Edits at a Helical Site on an ATP-Binding Protein

The target is an ATP-binding protein from a Chloroflexota bacterium, and the sequence shown may be one domain of it. The binder is a 67-residue minibinder that meets the target with two helices. Every structure and every outcome described here was computed, and none was measured. Edits were tried one after another, each on the working design, meaning the best design so far.

Target sequence: MTSERPLLQRDVEYRPAVPASLEAIHSELDQFCTLVSSELKASVTERWKLEFFTACSEICANIIQHAFTGSHQQGTMLLHLSLYGDRIEVEITDDGVLFDEQPGATDPASGPDAGIPESGRGLQVARALMDTVRYRRSEESKNQWLLVKKLP
Starting binder sequence: NEELEEMREQLEVRLKYHIKDLRSFLREAAEKGELDEPETVRVIRIVSERIIERMEELEEVERRLRQ

Structure prediction before any mutation:
Amino acid sequence: MTSERPLLQRDVEYRPAVPASLEAIHSELDQFCTLVSSELKASVTERWKLEFFTACSEICANIIQHAFTGSHQQGTMLLHLSLYGDRIEVEITDDGVLFDEQPGATDPASGPDAGIPESGRGLQVARALMDTVRYRRSEESKNQWLLVKKLP
Amino acid sequence: NEELEEMREQLEVRLKYHIKDLRSFLREAAEKGELDEPETVRVIRIVSERIIERMEELEEVERRLRQ
Repeated sequence: MTSERPLLQRDVEYRPAVPASLEAIHSELDQFCTLVSSELKASVTERWKLEFFTACSEICANIIQHAFTGSHQQGTMLLHLSLYGDRIEVEITDDGVLFDEQPGATDPASGPDAGIPESGRGLQVARALMDTVRYRRSEESKNQWLLVKKLP
Repeated sequence: NEELEEMREQLEVRLKYHIKDLRSFLREAAEKGELDEPETVRVIRIVSERIIERMEELEEVERRLRQ
């Protein structure tokens, strides 16, 4: 965590985060890639965009499913998009049911983020398409996801 | 069923954008003559398999909604 300053940064809130919010999330990701291309004076490839959009969509869809579990209360999701010199970082925060409190805990040594079950197909896809996908519980007891994709 | 309707909506949005993004990528790869490159084939497989899984889930949700 870094004294490094981003070249671009966007912060977006979805309150509540509902299935319809996925439309707005996809629009925001597309707009951010347009800003990135403008900043770099070069287009990212369509393969890079497909990988980026697919990975982000998988994580966001999983979060939205958690936000509606067992409650009338709607969840909030924050999307923080940052461009650095060599990569894009996406931080996704939600106040839903904590991911690492799910029943049927997996083997803690099964991966670098041992508190995250490997049973989720979407998480598996996101990890295949990103350079980094990490989960942590924030100090405020919120879910916090970090996704990193290197520029082409 | 409200839960099933929400699942349907989510699946429809995810499919719409996965398909849109795959189509854009395939158009570019074809124009560049790169459809048989190893990384192109890898990405096509991952995204296509995920699209098929979502289509199967959507079909099941729609079947339950008709009951």

The site is mostly helical. One part, around the target's P19, L22, A61 and I64, is largely greasy. Another mixes charge with grease at E46, R47 and L50. A third, near E58, E118 and R121, is strongly charged. In the starting design, binder helix 1 covered the first two parts through Q10, Y17 and F25. Helix 2 reached R47 and L50 through V43, L129 through I46, and the charged part through R50 and E53.

1. The first candidate carried E9D + L22Y + F25I, all in helix 1. It was predicted to be a much weaker binder, so the working design stayed as it was. Before the edit, E9 touched the target's P19, L22 only grazed L50, and F25 lay against E46, R47 and L50. The model gave no reliable placement for the candidate, so contacts cannot explain the result. Tyrosine's extra bulk at position 22 may have been hard to fit.

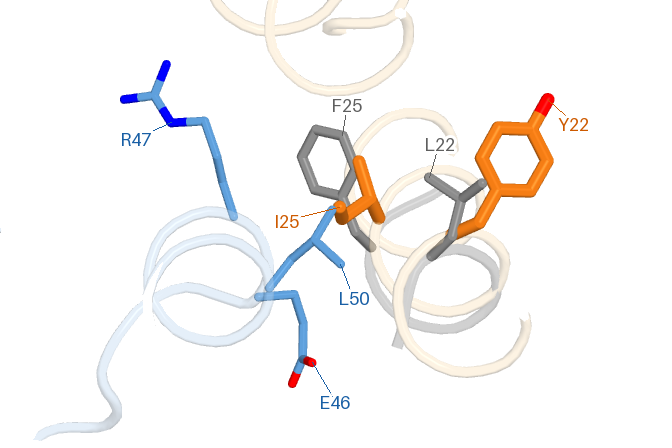
Close-up of L22Y and F25I, the variant laid onto the earlier design's pose, near the target's E46, R47 and L50, with old side chains gray, new ones orange and target residues blue. Each close-up shows one of several predicted models, with close polar atoms joined by dashes; the text counts only contacts that most of the models share.

2. The next candidate combined Y17S + F25R in helix 1 with I46L in helix 2. It was expected to bind far more weakly and was set aside. Y17 had hydrogen-bonded to the target's E23 and touched H26, while I46 had rested on L129. In the candidate the binder settled in a different pose, and none of the three new residues kept a lasting contact. Arginine at 25 would bring positive charge towards the target's R47, a likely source of repulsion.

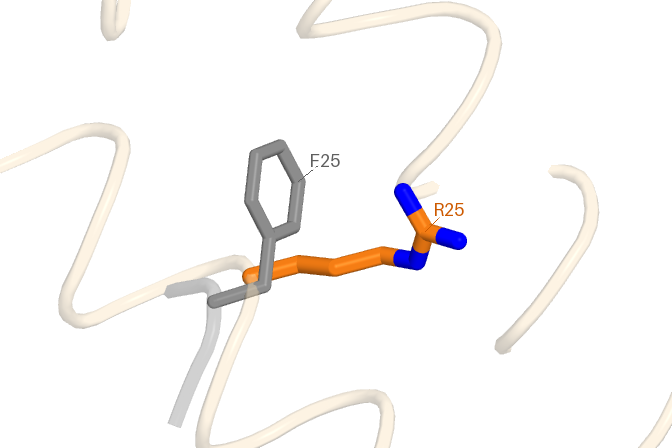
Close-up of F25R, the old binder laid onto the new pose, with no target residue close enough to be drawn.

3. I46Y + E49Y, both in helix 2, came next. The pair was predicted to weaken binding greatly, and the working design was kept. Y46 held L129 and added the target's A128, and R50 gained V125. Y49 found no stable partner, however, and Q10 lost Q65. E49 had only grazed R121, but replacing it removed a negative charge near that arginine, which may have mattered.

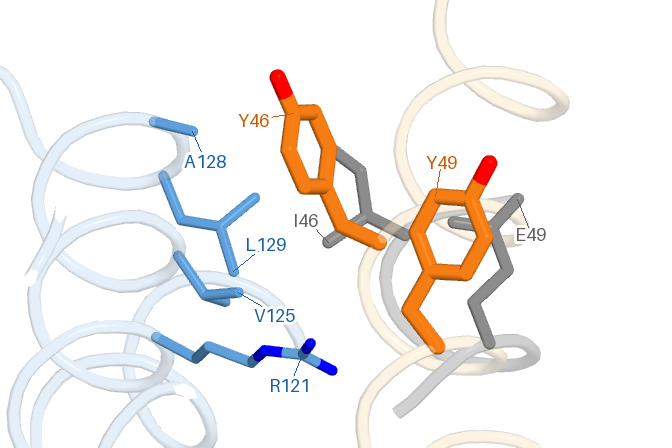
Close-up of I46Y and E49Y near the target's R121, V125, A128 and L129.

4. Y17R + D21R in helix 1 were joined by R50M in helix 2. This candidate, too, was predicted to be a much weaker binder, and it was not carried forward. Y17 had engaged the target's E23 and H26, D21 had touched F53, and R50 had formed a salt bridge with E58. The pose changed, and all three replacements lacked durable contacts. Methionine has no charge with which to answer E58, a plausible part of the loss.

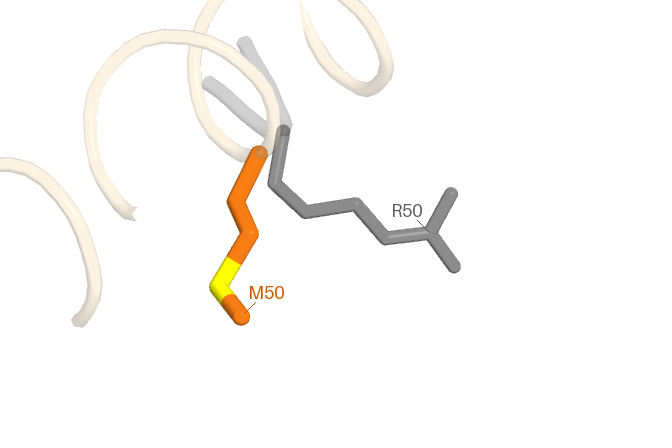
Close-up of R50M, the old binder laid onto the new pose, with no target residue close enough to be drawn.

5. L22E in helix 1 was paired with E53Q in helix 2. Predicted binding fell sharply, leaving the working design unchanged. L22 sat at the edge of the target's L50, and E53 had a salt bridge with R121. No trustworthy pose emerged, so the new contacts are unknown. An acid in place of a greasy side chain beside L50 is one likely difficulty.

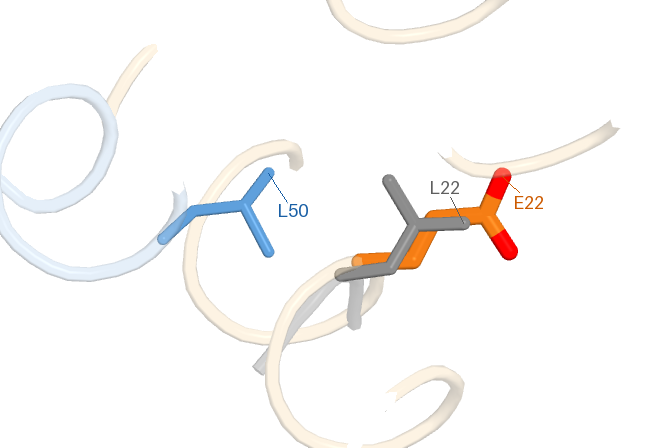
Close-up of L22E, the variant laid onto the earlier design's pose, near the target's L50.

6. Q10R + E28D in helix 1 and T40E in helix 2 formed the next candidate. It was expected to be a far weaker binder and was dropped. Q10 had lain against the target's P19, L22 and Q65. The side chain of E28 had hydrogen-bonded to the backbone of E46, despite the like charge nearby, and T40 had skimmed R47. The candidate's placement was too uncertain to read. A charged arginine probably suits the greasy surface around P19 and L22 poorly.

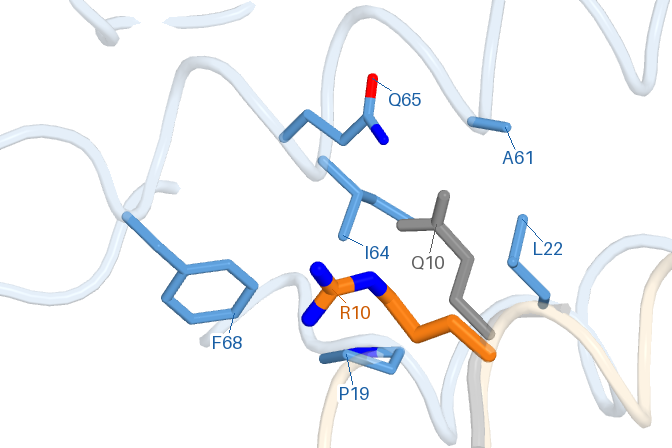
Close-up of Q10R, the variant laid onto the earlier design's pose, near the target's P19, L22, A61, I64, Q65 and F68.

7. F25W in helix 1 and E49R in helix 2 were tried together. The prediction was a much weaker binder, and the working design stood. F25 had covered the target's E46, R47 and L50, while E49 lay at the margin of R121. Again the model could not place the binder with confidence. Arginine at 49 would set positive charge near the positive R121, which may have been unfavorable.

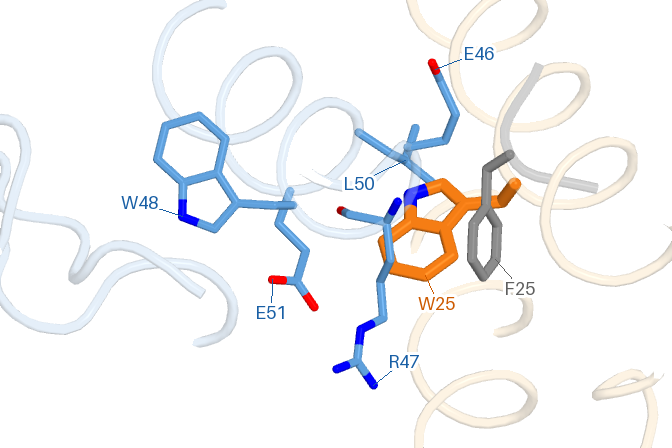
Close-up of F25W, the variant laid onto the earlier design's pose, near the target's E46, R47, W48, L50 and E51.

8. R14L + L22D changed two positions in helix 1. The candidate was predicted to bind much more weakly, so neither edit was kept. R14 had touched the target's L22 and A61 and formed a salt bridge with E58, while the binder's own L22 grazed L50. The new pose was not dependable. Leucine cannot replace the charge pairing with E58, which offers one reason for the loss.

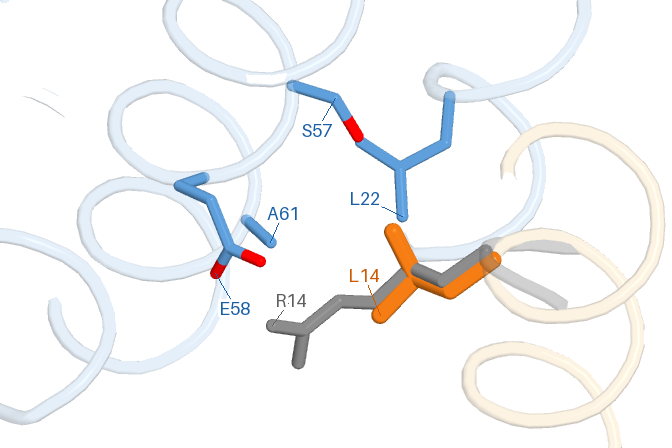
Close-up of R14L, the variant laid onto the earlier design's pose, near the target's L22, S57, E58 and A61.

9. E6Y in helix 1 was combined with E39A + V43Y in helix 2. It was predicted to weaken binding by a large margin, and the working design was retained. Several contacts nevertheless looked good. Y6 touched the target's P19 and I64 and hydrogen-bonded to the backbone of I64, A39 still met R47, and Y43 gained a hydrogen bond to T54. Against that, Y43 left R47, F25 lost E46 and V47 lost L50. These changes do not clearly account for so large a fall.

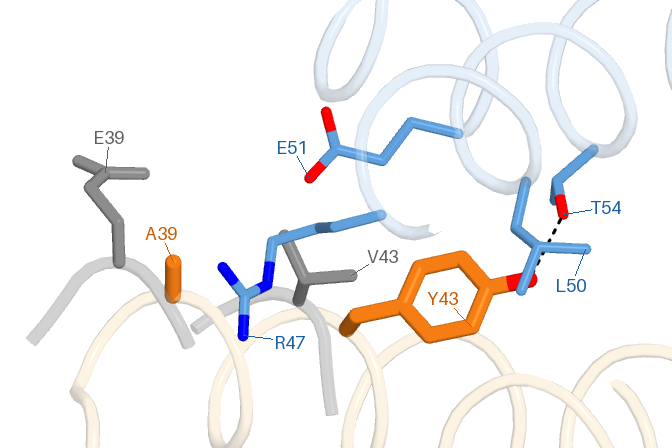
Close-up of V43Y and E39A near the target's R47, L50, E51 and T54.

10. F25Y in helix 1 and I46W in helix 2 followed. The candidate was expected to be a much weaker binder and went no further. The pose shifted, and neither new side chain held the target steadily. R42 lost its hydrogen bond to the backbone of A128, and V43 came away from L50 and E51. Tryptophan is far larger than isoleucine and may not have fitted beside the target's L129.

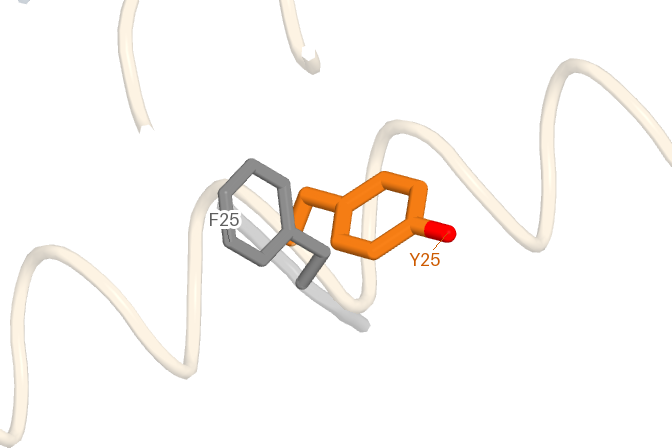
Close-up of F25Y, the old binder laid onto the new pose, with no target residue close enough to be drawn.

11. E6Q + E9M + F25W were all placed in helix 1. Together they were predicted to weaken binding greatly, and the working design was unchanged. Q6 now touched the target's P19, M9 reached both P19 and A20, and W25 kept E46, R47 and L50. The one listed loss was V43's contact with L50. Tryptophan's bulk may have disturbed that neighbor, but the contacts alone hardly explain the size of the drop.

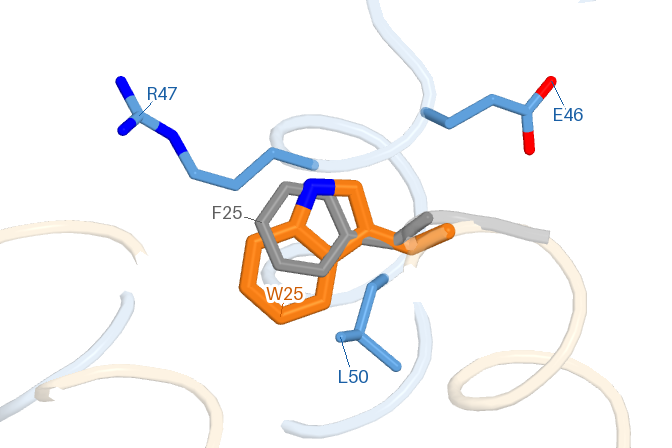
Close-up of F25W near the target's E46, R47 and L50.

12. V43R + E49L altered helix 2. The pair was predicted to make a far weaker binder and was not adopted. V43 had been a compact, greasy contact for the target's R47, L50 and E51, and E49 had skirted R121. No reliable pose was available for the candidate. Arginine at 43 would place like charge near R47, a probable penalty.

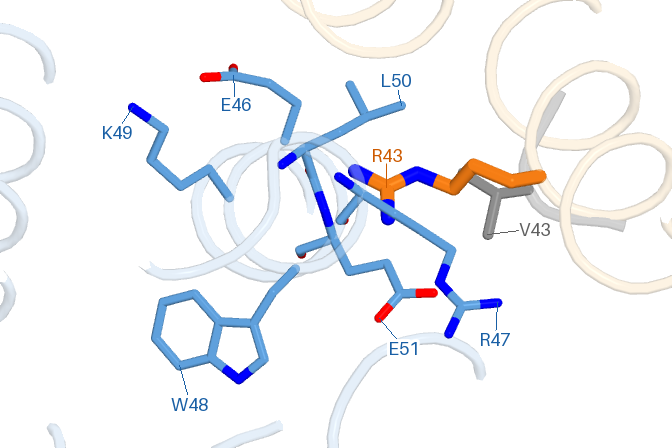
Close-up of V43R, the variant laid onto the earlier design's pose, near the target's E46, R47, W48, K49, L50 and E51.

13. Y17D + D21N, both in helix 1, made up the next candidate. Its predicted binding was much weaker, and the working design remained in place. Y17 had hydrogen-bonded to the target's E23 and rested on H26, and D21 had met F53. The binder adopted another pose in which neither new residue kept a stable contact. Aspartate at 17 would bring negative charge towards E23, which plausibly disfavored the original arrangement.

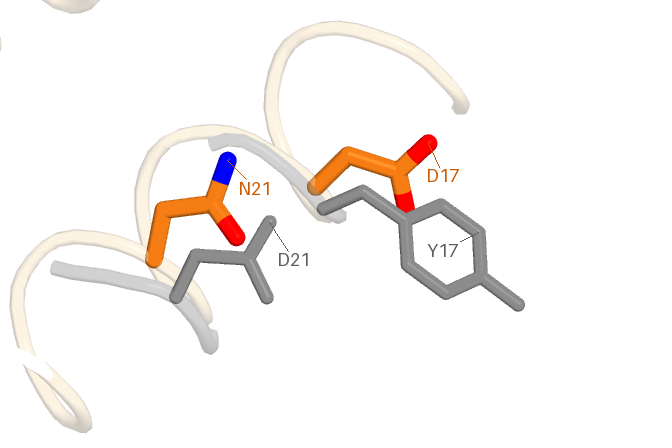
Close-up of Y17D and D21N, the old binder laid onto the new pose, with no target residue close enough to be drawn.

14. Q10F + F25L, again in helix 1, were tested as a pair. The candidate was predicted to be a stronger binder and became the working design. F10 kept the target's P19, L22 and Q65 and added A61 and I64. L25 held R47 and L50 but gave up E46. D21 gained L50 and R50 gained V125, while E9 lost P19 and R50 lost its packing against E58. The greasy ring at 10 seems well matched to its greasy neighbors, though the pair was never separated.

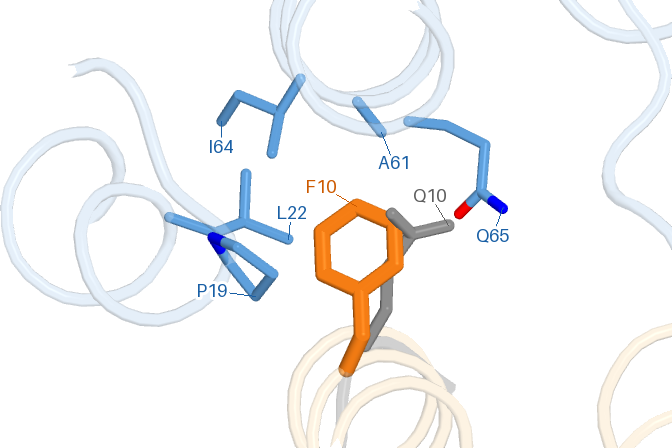
Close-up of Q10F near the target's P19, L22, A61, I64 and Q65.

15. H18I + L25H, in helix 1, were added to that design. They were predicted to strengthen binding, and both were carried forward. Position 18 stayed marginal, with histidine grazing the target's T54 and E58 and isoleucine grazing L50 and T54. H25 kept R47 and L50 and regained E46. Histidine's polar ring may suit this mix of charged and greasy residues, but H18I could also have contributed.

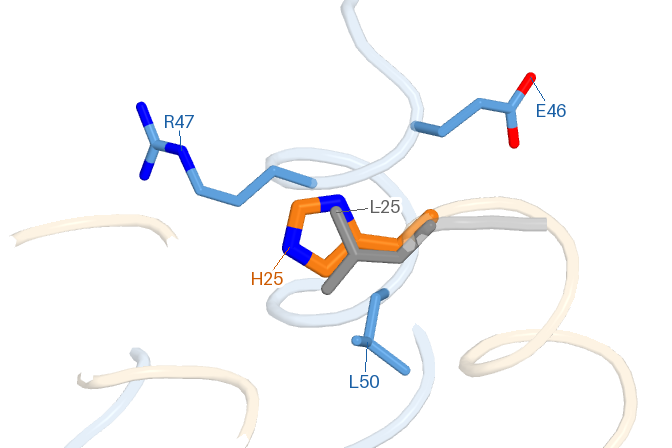
Close-up of L25H near the target's E46, R47 and L50.

16. H25K in helix 1 was joined by V47L in helix 2. The candidate was predicted to be a much weaker binder, so the working design kept H25 and V47. K25 touched only the target's R47, and L47 lost L50, merely brushing V125 and L129. The pose shifted, Y17 moved from E23 to F53, and D21 lost a hydrogen bond to H26. Repulsion between K25 and R47 is a likely contributor.

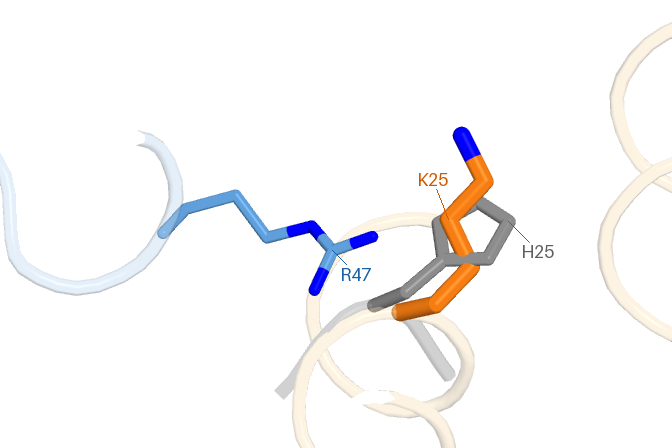
Close-up of H25K, the old binder laid onto the new pose, near the target's R47.

17. V13Y in helix 1 and E53W in helix 2 came next. Binding was expected to weaken greatly, and neither edit was retained. V13 had barely reached the target's L22 and E23, whereas Y13 lay against both and also touched and hydrogen-bonded to H26. W53 met R121 and V125 but lost the salt bridge to R121. The pose shifted, and both S24 and H25 lost E46. Tyrosine's size may have gained local contact at the expense of the wider fit.

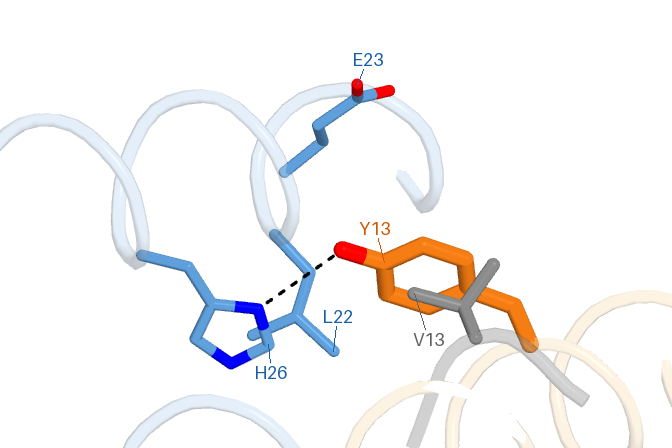
Close-up of V13Y near the target's L22, E23 and H26.

18. S24F + E28D in helix 1 were combined with E53D in helix 2. The prediction was a much weaker binder, and the working design was left alone. F24 reached the target's E46, R47 and L50, and D28 formed a salt bridge with R47 but lost the hydrogen bond to E46's backbone. D53 kept its salt bridge with R121. The pose shifted, however, costing Y17 its contact with E23 and D21 its hydrogen bond to H26. A large phenylalanine where a small serine had sat may have forced that movement.

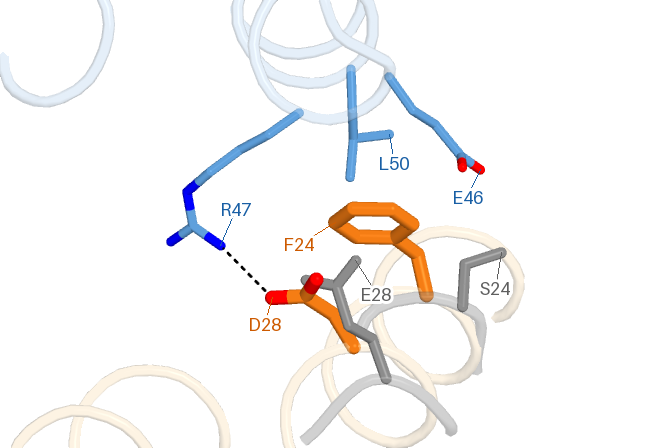
Close-up of S24F and E28D, the old binder laid onto the new pose, near the target's E46, R47 and L50.

19. F10L + V13I in helix 1 were tried with E53R in helix 2. The candidate was predicted to be a stronger binder and replaced the working design. L10 kept the target's P19 and L22 and exchanged A61 and I64 for Q65 and F68. I13 now rested on P19, L22 and E23. R53 gave up the salt bridge with R121 for one with E118. M7 gained Q65 and F68, and E3 gained T69, although D21 lost its hydrogen bond to H26. Opposite charge explains R53's new pairing, but the three edits cannot be ranked.

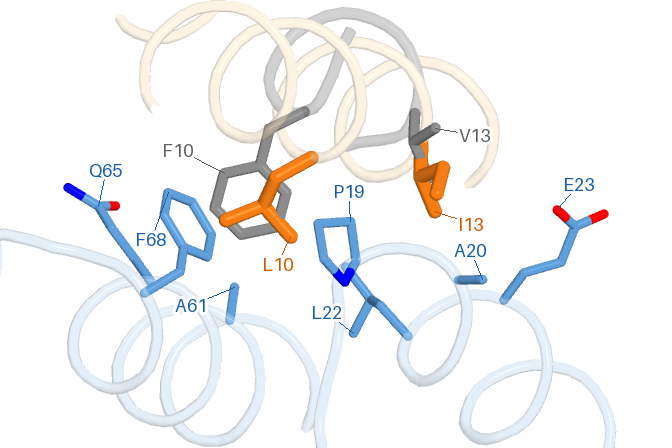
Close-up of F10L and V13I near the target's P19, A20, L22, E23, A61, Q65 and F68.

This last candidate was the best overall, and it was predicted to be a far stronger binder than the starting design. It differs from the start by Q10L + V13I + H18I + F25H + E53R.

Final binder sequence: NEELEEMRELLEIRLKYIIKDLRSHLREAAEKGELDEPETVRVIRIVSERIIRRMEELEEVERRLRQ

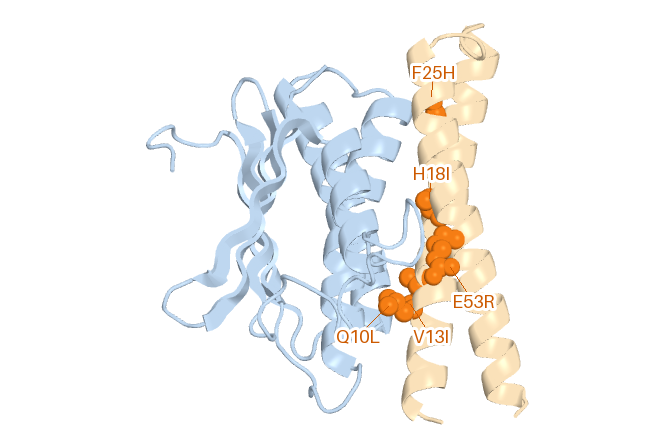
The whole final complex, with the target pale blue, the binder pale orange and the side chains that differ from the start shown as orange spheres.

What this target wants from a binder can be stated only as what the predictions favor, and with some doubt, because every edit was tested in company.

At the target's P19 and L22, they favor medium-sized greasy side chains from helix 1. Leucine at 10 and isoleucine at 13 were in the best design, and phenylalanine at 10 had served earlier. Arginine at 10 and tyrosine at 13 appeared only in much weaker candidates. Y17 is worth keeping for E23 and H26, since serine, arginine and aspartate there all came with large predicted losses.

Beside E46, R47 and L50, position 25 did best as histidine, after phenylalanine and leucine. Lysine, arginine and tryptophan all fared poorly, and the two positive residues share a plain problem, their like charge near R47. Compact V43 also suits R47 and L50, while I46 suits L129. No larger replacement at either position helped, nor did leucine at 46.

The charged end calls for matched signs. In the final model E49 pairs with R121, R50 with E58 and E118, and R53 and R54 with E118, while R14 pairs with E58 from helix 1. Changes that removed or reversed the charge at 14, 49 or 50 all accompanied much weaker predicted binding, whereas reversing it at 53 accompanied a gain.

Charge facing like charge, acids at position 22 and oversized side chains in snug places are best avoided. New contacts are not enough by themselves, because several candidates gained them and were still predicted to bind far more weakly.